The target was the F subunit of a bacterial vacuolar H+-transporting two-sector ATPase.

Target sequence (residues cited without a prefix): MDFYVIGDEHMVLGFGLVGIPGTIVSSGDQMLDEIKSVIEKNVKIIMVNERIADSVRDKIETMILKMDFPLVIEIPDRNGPLPDRKSLRELLKSSIGFSL

Starting antibody Fv (heavy chain H:, light chain L:, each numbered sequentially): VH: DVQLQESGPSLVKPSQTLSLTCSVTGDSITNYFWSWIRKFPGNRLEYMGYVYSSGIAIYNPSLKSRISITRDTSKNQYYLDLNSVTTEDTATYYCANYSGDYWGQGTLVTVSA VL: DIVLTQSPATLSVTPGNSVSLSCRASQSIDSSLHWYQQKSHESPRLLIKFASMLLSGIPSRFSGSGSGTDFTLSINSVETEDFGMYFCQQRSNDHSTFGGGTKLEIK

A model of the two together, with the target as the first chain:
């Protein structure tokens, strides 16, 4: 599994439409605990809701420091659910500079 | 197949430091977060703390004045040091990854004069 | 500290019957509750993450449910290898805690 989503219901269900698994969380603390668990699912990229990640961003960065994988990228609310894989590729390019 | 093995003394005197090693095989320790958990007589489990892949540790508040969890990535090992032990620290000590998928066999440490 | 109260302390069952084990948290932990089995002279074995996520390799007769403060581990048609201790763990914050355990024993 290459991708995992941690965010609000809208984000998780939206990415679910293109086959990406995820967990609905409502707080930064829940997001942190979920990231720790998802790290061991052998995923490459964790997409997190930017609004929820805001309060814990520094903790997320500390948590993944010096790890090869996963990469954690923040997805703004204004991007909404992605309708297909082409849209996903464009989002990844804009967020992480095509380094996958 | 990740495997964990605790090693260290089985007997420690009061006021000394309890030092344990967890040796990890089958994967790099940098791919996981690592925990120490202990089981007291009477089957009570206590989460002692864990360490990030970066080496930053998070400790149980009741232990934080006397606990240290560290790692050596070149040896693929991580460590527990518990200072100033008393007989109440007598327990079976387990190393485990943060998620709890992999555990060592456990090592009984008795604190006795 | 978040206290997890497991009940009953001991549960006697005849193989083939089904059981439910309770874990109650002193405050809401949402779904950040995990279940372990520990048999005599063995290390703990993780069965269920996040209240209901059954791990690969764990028999489907195990299931978990609950959120907030009340959580249940269910074992459908208990088999002889299922006897032992069961613990719940919460990881809703950096100070993780365990319940006191339920012993599942043969009736």
């Amino acid at each position: 599994m290459d991708f995992y989503v941690i965010g609000d219901e809208h984000m998780v269900l939206g990415f679910g439409l293109v086959g990406i698994p995820g967990t609905i969380v409502s707080s930064g603390d829940q997001m942190l605990d979920e990231i720790k668990s998802v790290i061991e699912k052998n995923v490459k990229i964790i997409m997190v809701n930017e609004r929820i990640a805001d309060s814990v961003r520094d903790k997320i960065e500390t948590m993944i420091l010096k790890m090869d994988f996963p990469l954690v990228i923040e997805i703004p609310d204004r991007n909404g659910p992605l309708p297909d894989r082409k849209s996903l590729r464009e989002l990844l390019k804009s967020s992480i500079g095509f380094s996958l | 197949d990740v495997q964990l093995q605790e090693s260290g003394p089985s007997l420690v005197k009061p006021s000394q430091t309890l030092s344990l090693t967890c040796s990890v095989t089958g994967d790099s320790i940098t791919n996981y977060f690592w925990s120490w958990i202990r089981k007291f007589p009477g089957n009570r489990l206590e989460y002692m703390g864990y360490v990030y892949s970066s080496g930053i540790a998070i400790y149980n508040p009741s232990l934080k004045s006397r606990i240290s969890i560290t790692r050596d990535t070149s040896k693929n090992q991580y460590y527990l040091d518990l200072n100033s032990v008393t007989t109440e620290d007598t327990a079976t000590y387990y190393c485990a990854n943060y998620s709890g998928d992999y555990w060592g066999q456990g090592t009984l440490v008795t604190v006795s004069a | 500290d978040i206290v997890l109260t497991q009940s009953p302390a001991t549960l006697s069952v005849t193989p083939g019957n089904s059981v439910s084990l309770s874990c109650r948290a002193s405050q809401s932990i949402d779904s950040s509750l995990h279940w372990y089995q520990q048999k005599s002279h063995e290390s703990p074995r993780l069965l269920i993450k996040f209240a209901s996520m059954l791990l690969s390799g764990i028999p489907s007769r195990f299931s978990g449910s609950g959120s907030g403060t009340d959580f249940t581990l269910s074992i459908n048609s208990v088999e002889t290898e299922d006897f032992g201790m069961y613990f719940c763990q919460q990881r809703s914050n950096d100070h993780s805690t365990f319940g006191g355990g339920t012993k599942l024993e043969i009736k």

All structures and binding outcomes here were computed predictions, not laboratory measurements.

The first candidate carried H:Y52F, in CDR-H2, where the tyrosine lay against Thr62 and Met63. Once this mutation was made, the predicted interaction was undermined, and the starting Fv remained the working design. The variant could not be placed reliably on the target. The lost hydroxyl had no identified hydrogen bond, so the contacts did not explain the result.

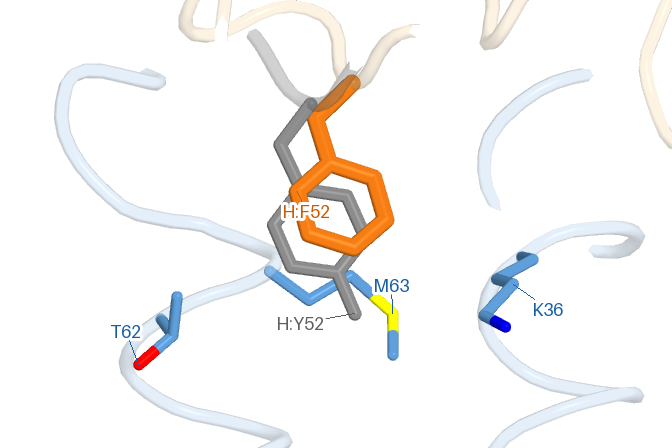
H:Y52F near Lys36, Thr62 and Met63, with the old side chain gray, the new one orange and target residues blue. The close-ups each come from a single predicted structure, whose polar contacts are dashed; a bond that most other predictions lack is treated as absent in the text.

The next candidate combined H:W34L, L:S32L and L:M53Q, in CDR-H1, CDR-L1 and CDR-L2. None of the original residues touched the target consistently. The change was predicted to help binding greatly, and this became the working design. L:Leu32 settled against Asp29, Gln30 and Asp33, and L:Gln53 hydrogen-bonded to the Ile24 backbone, while H:Leu34 made no lasting contact. Elsewhere, H:Asn31 bonded to Asn42 and L:Asp30 to Ser27. A broader light-chain footprint may have helped, but no single mutation could be credited.

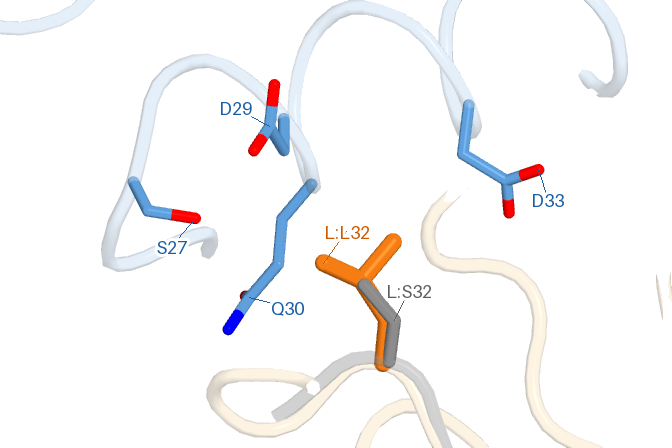
L:S32L beside Ser27, Asp29, Gln30 and Asp33, with the old binder laid onto the new pose.

H:F33K replaced a CDR-H1 ring that rested on Lys36, Ile39 and Met67. When the binder took it on, predicted engagement was severely impaired, and the mutation was dropped. No dependable pose emerged. Lysine probably suited this spot poorly because it brought a positive charge to a largely nonpolar patch beside Lys36.

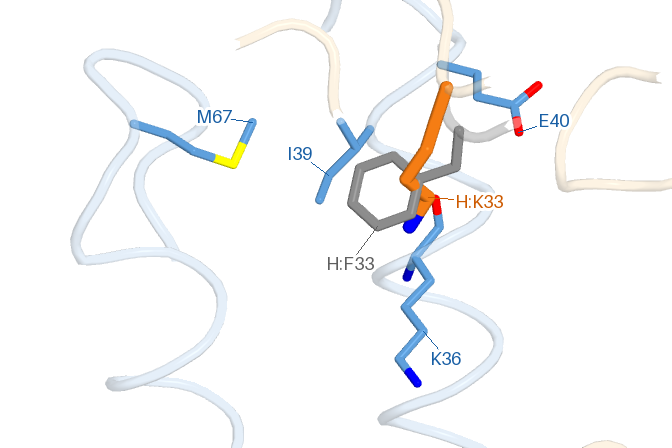
H:F33K among Lys36, Ile39, Glu40 and Met67.

H:S99D and L:R91H altered both CDR3 loops. The serine had touched Ser37, and the arginine had formed a salt bridge with Asp33. The pair was evaluated computationally as strongly unfavorable and was set aside. H:Asp99 gained a hydrogen bond to Ser37, while L:His91 touched Asp33 without the salt bridge. Losing a positive charge and adding a negative one near Glu40 could each have been costly on this acidic helix.

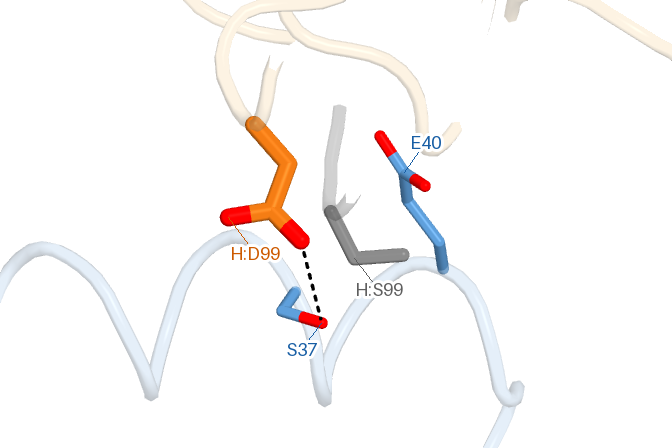
H:S99D beside Ser37 and Glu40.

L:L32E came with L:F50S. The leucine had covered Asp29, Gln30 and Asp33, and the CDR-L2 phenylalanine had covered Gln30, Asp33 and Glu34. This variant's affinity was estimated to be far lower than that of the working design, which stayed in place. Its position on the target was uncertain. Glutamate was likely repelled by the nearby aspartates, and serine offered little of the ring's surface, though the two effects could not be separated.

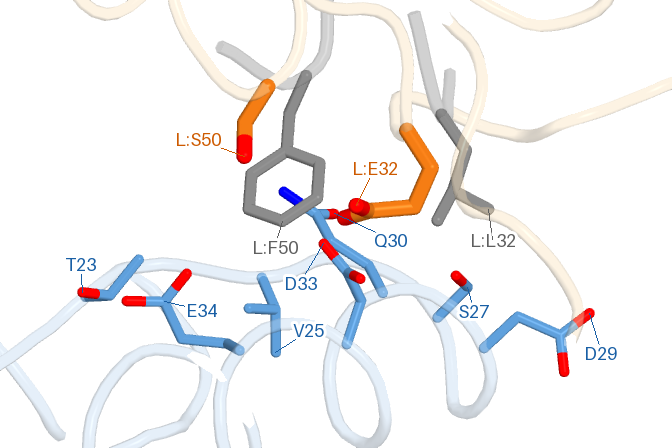
L:L32E and L:F50S near Asp29, Gln30, Asp33 and Glu34.

L:R91Q changed only the arginine paired with Asp33. It was annotated as affinity-reducing in the prediction and was not kept. The glutamine merely grazed Asp33, and H:Asn31 lost its contacts with Ile39 and Asn42. Since neither glutamine nor histidine reproduced the salt bridge, the position appeared to need a long, positively charged side chain.

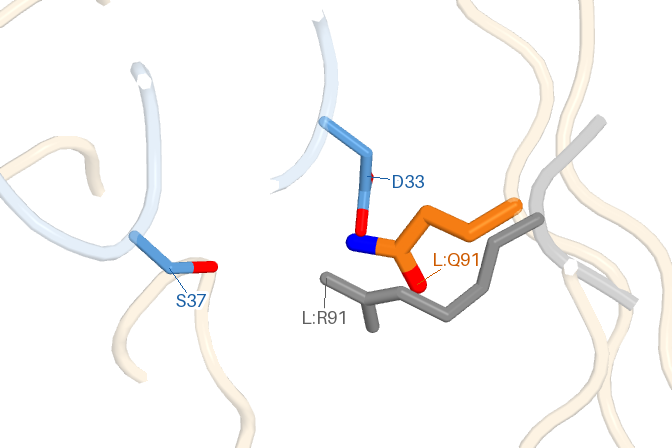
L:R91Q beside Asp33 and Ser37.

Another candidate paired H:N31H with L:Q53Y. The CDR-H1 asparagine had touched Ile39 and bonded to Asn42, and the glutamine had bonded to the Ile24 backbone. With both mutations made, the modelled interaction was weakened, so neither was carried forward. H:His31 lay against Asn42 and bonded to the Glu40 backbone, and CDR-H3 gained bonds to Glu40, but L:Tyr53 only brushed Gly22. The new bonds apparently did not make up for those given up.

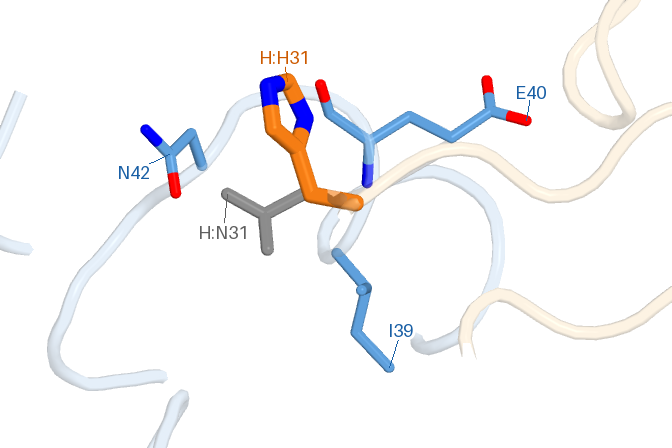
H:N31H near Ile39, Glu40 and Asn42.

H:N97L replaced a CDR-H3 asparagine that both touched Glu40 and hydrogen-bonded to it. The change was predicted to help binding and entered the working design. Leucine kept the contact without the bond. CDR-H1 also rearranged: H:Asp27 took over the bond to Asn42, H:Asn31 moved to Met67, and H:Phe33 reached Met63. A nonpolar fit against the carbon stem of Glu40, or the reseating of the neighboring loop, may have been worth more than the hydrogen bond.

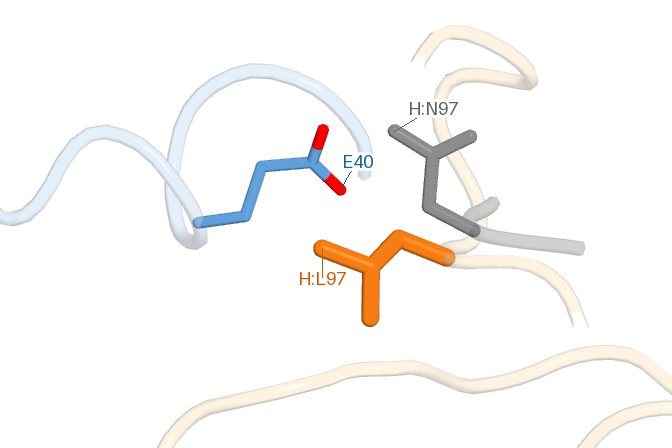
H:N97L beside Glu40.

H:L97D, H:Y98G and L:R91I were tried together. The leucine had rested on Glu40, the tyrosine had bonded to Asp33 and leaned on Lys36, and the arginine had engaged Asp33 and Ser37. With these mutations, engagement was expected to be badly impaired, and the candidate was discarded. It yielded no trustworthy pose. Both partners of Asp33 were gone and a negative charge had been put next to Glu40, any of which could have contributed.

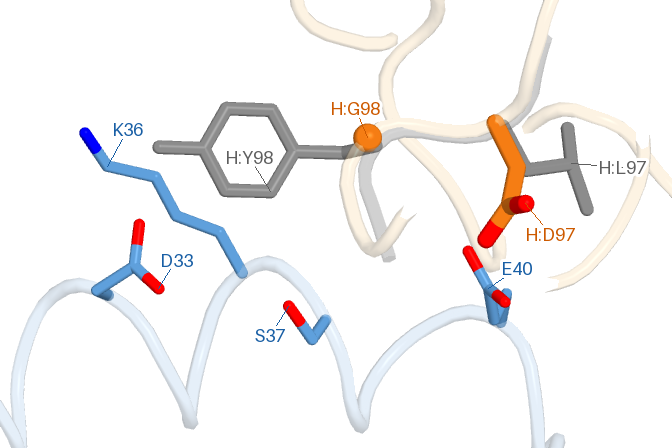
H:Y98G and H:L97D near Asp33, Lys36, Ser37 and Glu40, with the variant laid onto the earlier pose.

H:Y98K and L:L32F replaced the tyrosine spanning Asp33 and Lys36 and the leucine on Asp29, Gln30 and Asp33. The computed verdict was strongly unfavorable, and the working design was unchanged. No convincing complex formed in the model. Lysine might have complemented Asp33, but it lacked the ring and would have sat near Lys36. The phenylalanine may also have been too bulky.

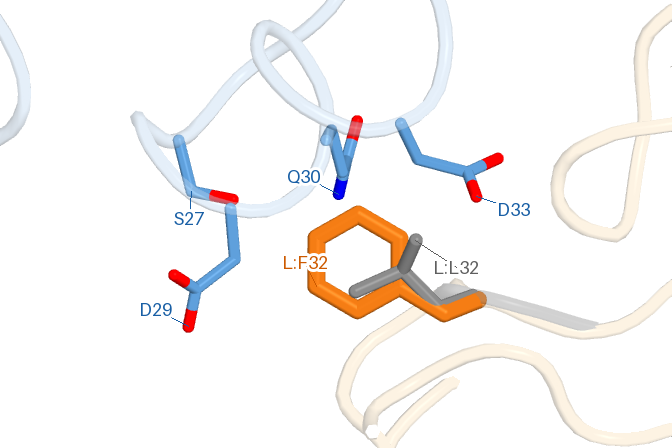
L:L32F near Ser27, Asp29, Gln30 and Asp33, with the variant laid onto the earlier pose.

The reversion H:L97N, at the leucine on Glu40, was combined with L:D30S, at a CDR-L1 aspartate bonded to Ser27 and Gln30. The variant's affinity was estimated to be lower than the working design's, and it was dropped. L:Ser30 made only glancing contacts. H:Asn97 regained its bond to Glu40, and CDR-H1 slipped back to its earlier contacts. This agreed with a preference for H:Leu97, although the lost light-chain bonds could have shared the cost.

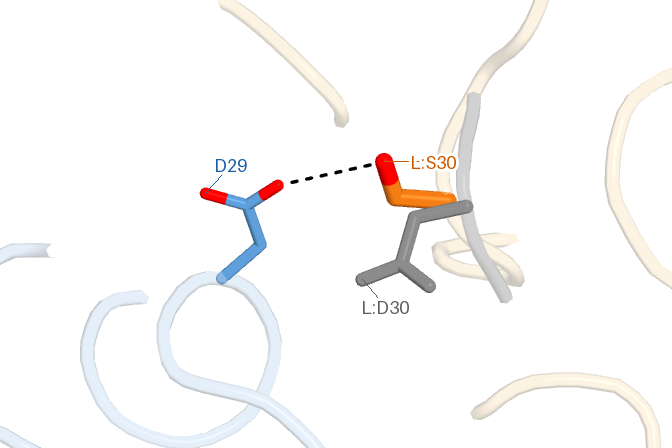
L:D30S near Asp29, with the old binder laid onto the new pose.

H:L97N appeared again, with H:L34W and L:L55E. Of the three leucines, only H:Leu97, on Glu40, had been in steady contact with the target. The set was annotated as sharply affinity-reducing in the prediction and was rejected. H:Asn97 bonded to Glu40, while H:Trp34 and L:Glu55 made no stable contact. The bonds from H:Asp27 to Asn42 and from L:Asp30 to Ser27 disappeared. The size of the loss suggested an added, indirect effect, perhaps from loop support or extra negative charge.

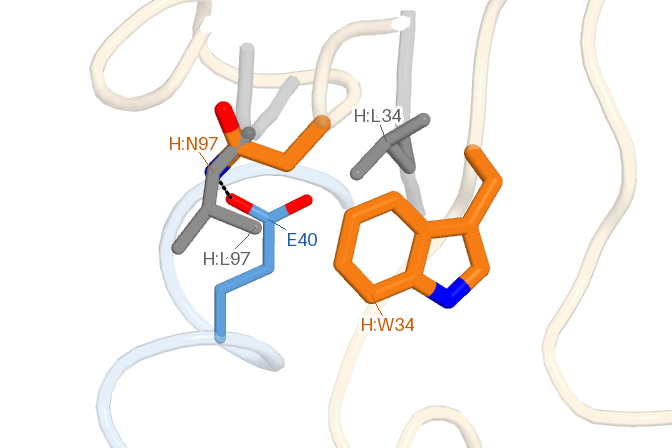
H:L97N and H:L34W, shown with Glu40.

H:S53G was paired with the reversion L:L32S. The CDR-H2 serine had only skimmed Met67, whereas the leucine covered Asp29, Gln30 and Asp33. Once both were made, the predicted interaction was strengthened, and this became the working design. H:Gly53 had no consistent contact, L:Ser32 just grazed Gln30, and L:Asp30 lost its hydrogen bonds. However, H:Tyr32 now reached Ile39 and bonded to Asn42, and H:Tyr98 met Ser37. The smaller residues may have let the heavy chain seat better. The leucine's contacts were evidently dispensable in this setting.

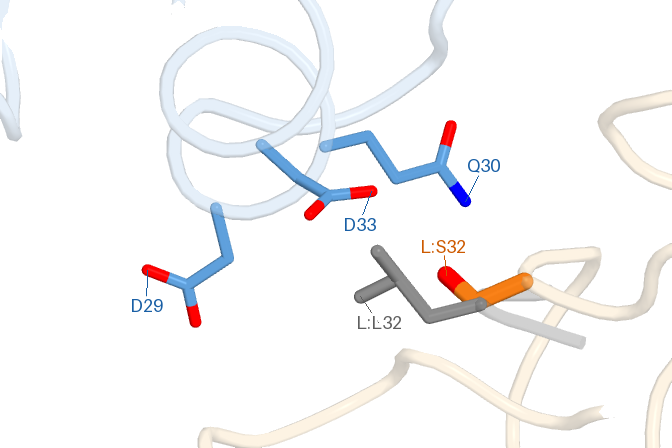
L:L32S beside Asp29, Gln30 and Asp33.

H:F33I and L:S32L changed the ring on Lys36, Ile39 and Met63 and the serine at the edge of Gln30. The combination was predicted to be about neutral for binding and was not adopted. H:Ile33 touched only Lys36, and H:Tyr32 lost Ile39 and Asn42. Meanwhile L:Leu32 recovered its former contacts and H:Tyr52 reached Lys36 and Lys66. Gains and losses may have cancelled, and isoleucine, being nonpolar, seemed easier to accommodate than lysine.

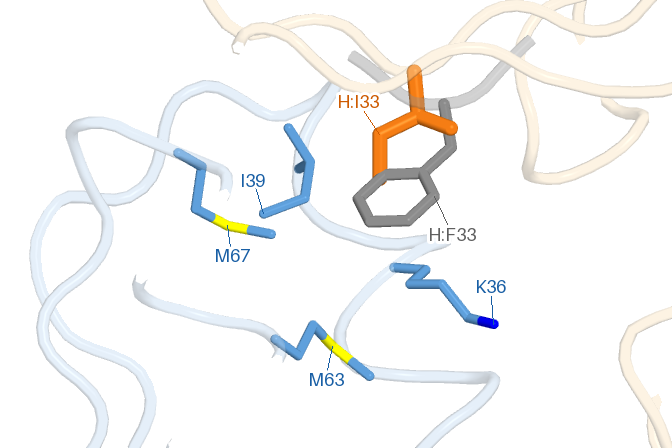
H:F33I among Lys36, Ile39, Met63 and Met67.

L:F50Y added a hydroxyl to the ring lying on Thr23, Val25, Gln30 and Glu34. With this mutation, engagement was expected to stay about the same, and the working design kept its phenylalanine. The tyrosine held most of those contacts and added hydrogen bonds to Asp33 and Glu34. Those bonds probably did little more than repay the cost of stripping water from the polar groups.

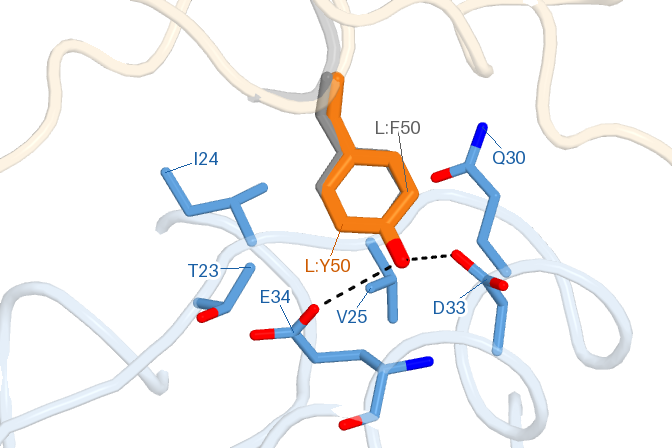
L:F50Y near Thr23, Val25, Gln30, Asp33 and Glu34.

H:Y98L replaced the tyrosine that bonded to Asp33, lay along Asp33, Lys36 and Ser37, and reached Glu40 through its backbone. It was evaluated computationally as strongly unfavorable and was not kept. Leucine retained only the Lys36 contact and the backbone bond. H:Tyr32 lost Ile39 and Asn42, and H:Asp101 came close to the like-charged Glu40. Together with the glycine and lysine candidates, this suggested that the site needed a broad ring with a hydroxyl for Asp33.

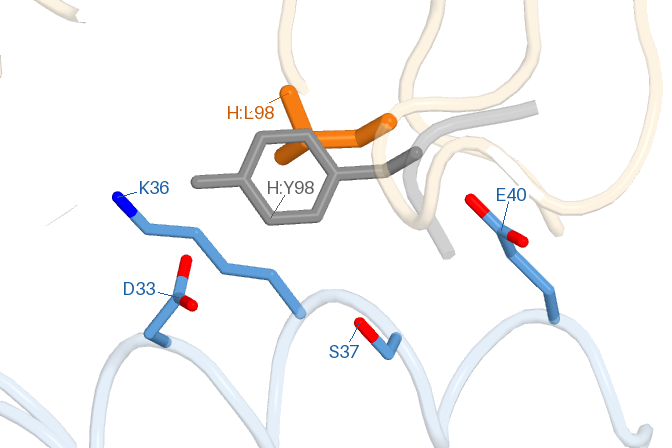
H:Y98L beside Asp33, Lys36, Ser37 and Glu40.

The best design overall carried H:W34L, H:S53G, H:N97L and L:M53Q. It was predicted to bind far better than the starting Fv, with a confidently modelled interface.

Final sequence: VH: DVQLQESGPSLVKPSQTLSLTCSVTGDSITNYFLSWIRKFPGNRLEYMGYVYGSGIAIYNPSLKSRISITRDTSKNQYYLDLNSVTTEDTATYYCALYSGDYWGQGTLVTVSA VL: DIVLTQSPATLSVTPGNSVSLSCRASQSIDSSLHWYQQKSHESPRLLIKFASQLLSGIPSRFSGSGSGTDFTLSINSVETEDFGMYFCQQRSNDHSTFGGGTKLEIK

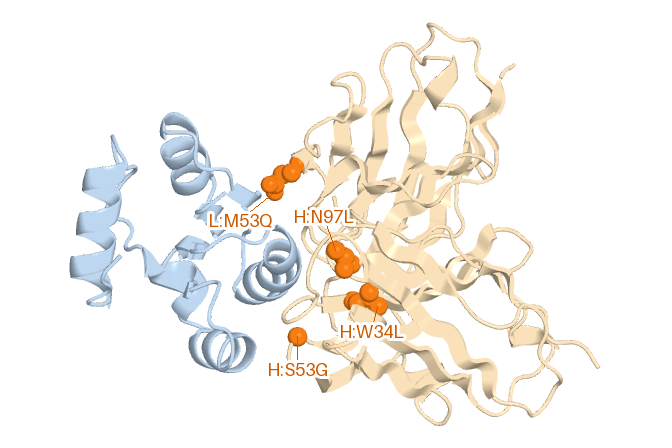
The final complex, with the target pale blue, the binder pale orange and side chains that differ from the start as orange spheres.

The predictions favored a binder centered on the helix from Gln30 to Glu40. Single mutations gave the clearest support to tyrosine at H:98 and arginine at L:91, both engaging Asp33, and to leucine at H:97 against Glu40. They also favored a nonpolar residue at H:33 over Lys36, Ile39 and Met63, and tyrosine over phenylalanine at H:52. Either ring served at L:50.

Around this core, H:Ser99 bonded to Glu40, H:Asp27 and H:Tyr32 to Asn42, and L:Gln53 to the Ile24 backbone, while L:Lys49 and L:Asp94 formed salt bridges with Glu34 and Lys36. None of these was tested alone, nor were H:Leu34 and the small residues at H:53 and L:32.

The predictions argued against lysine at H:33, losing the H:98 tyrosine and neutralizing L:91. Acidic residues at H:97, H:99 or L:32 also appeared best avoided, though they were only seen in combinations. Extra hydrogen bonds did not by themselves improve predicted binding.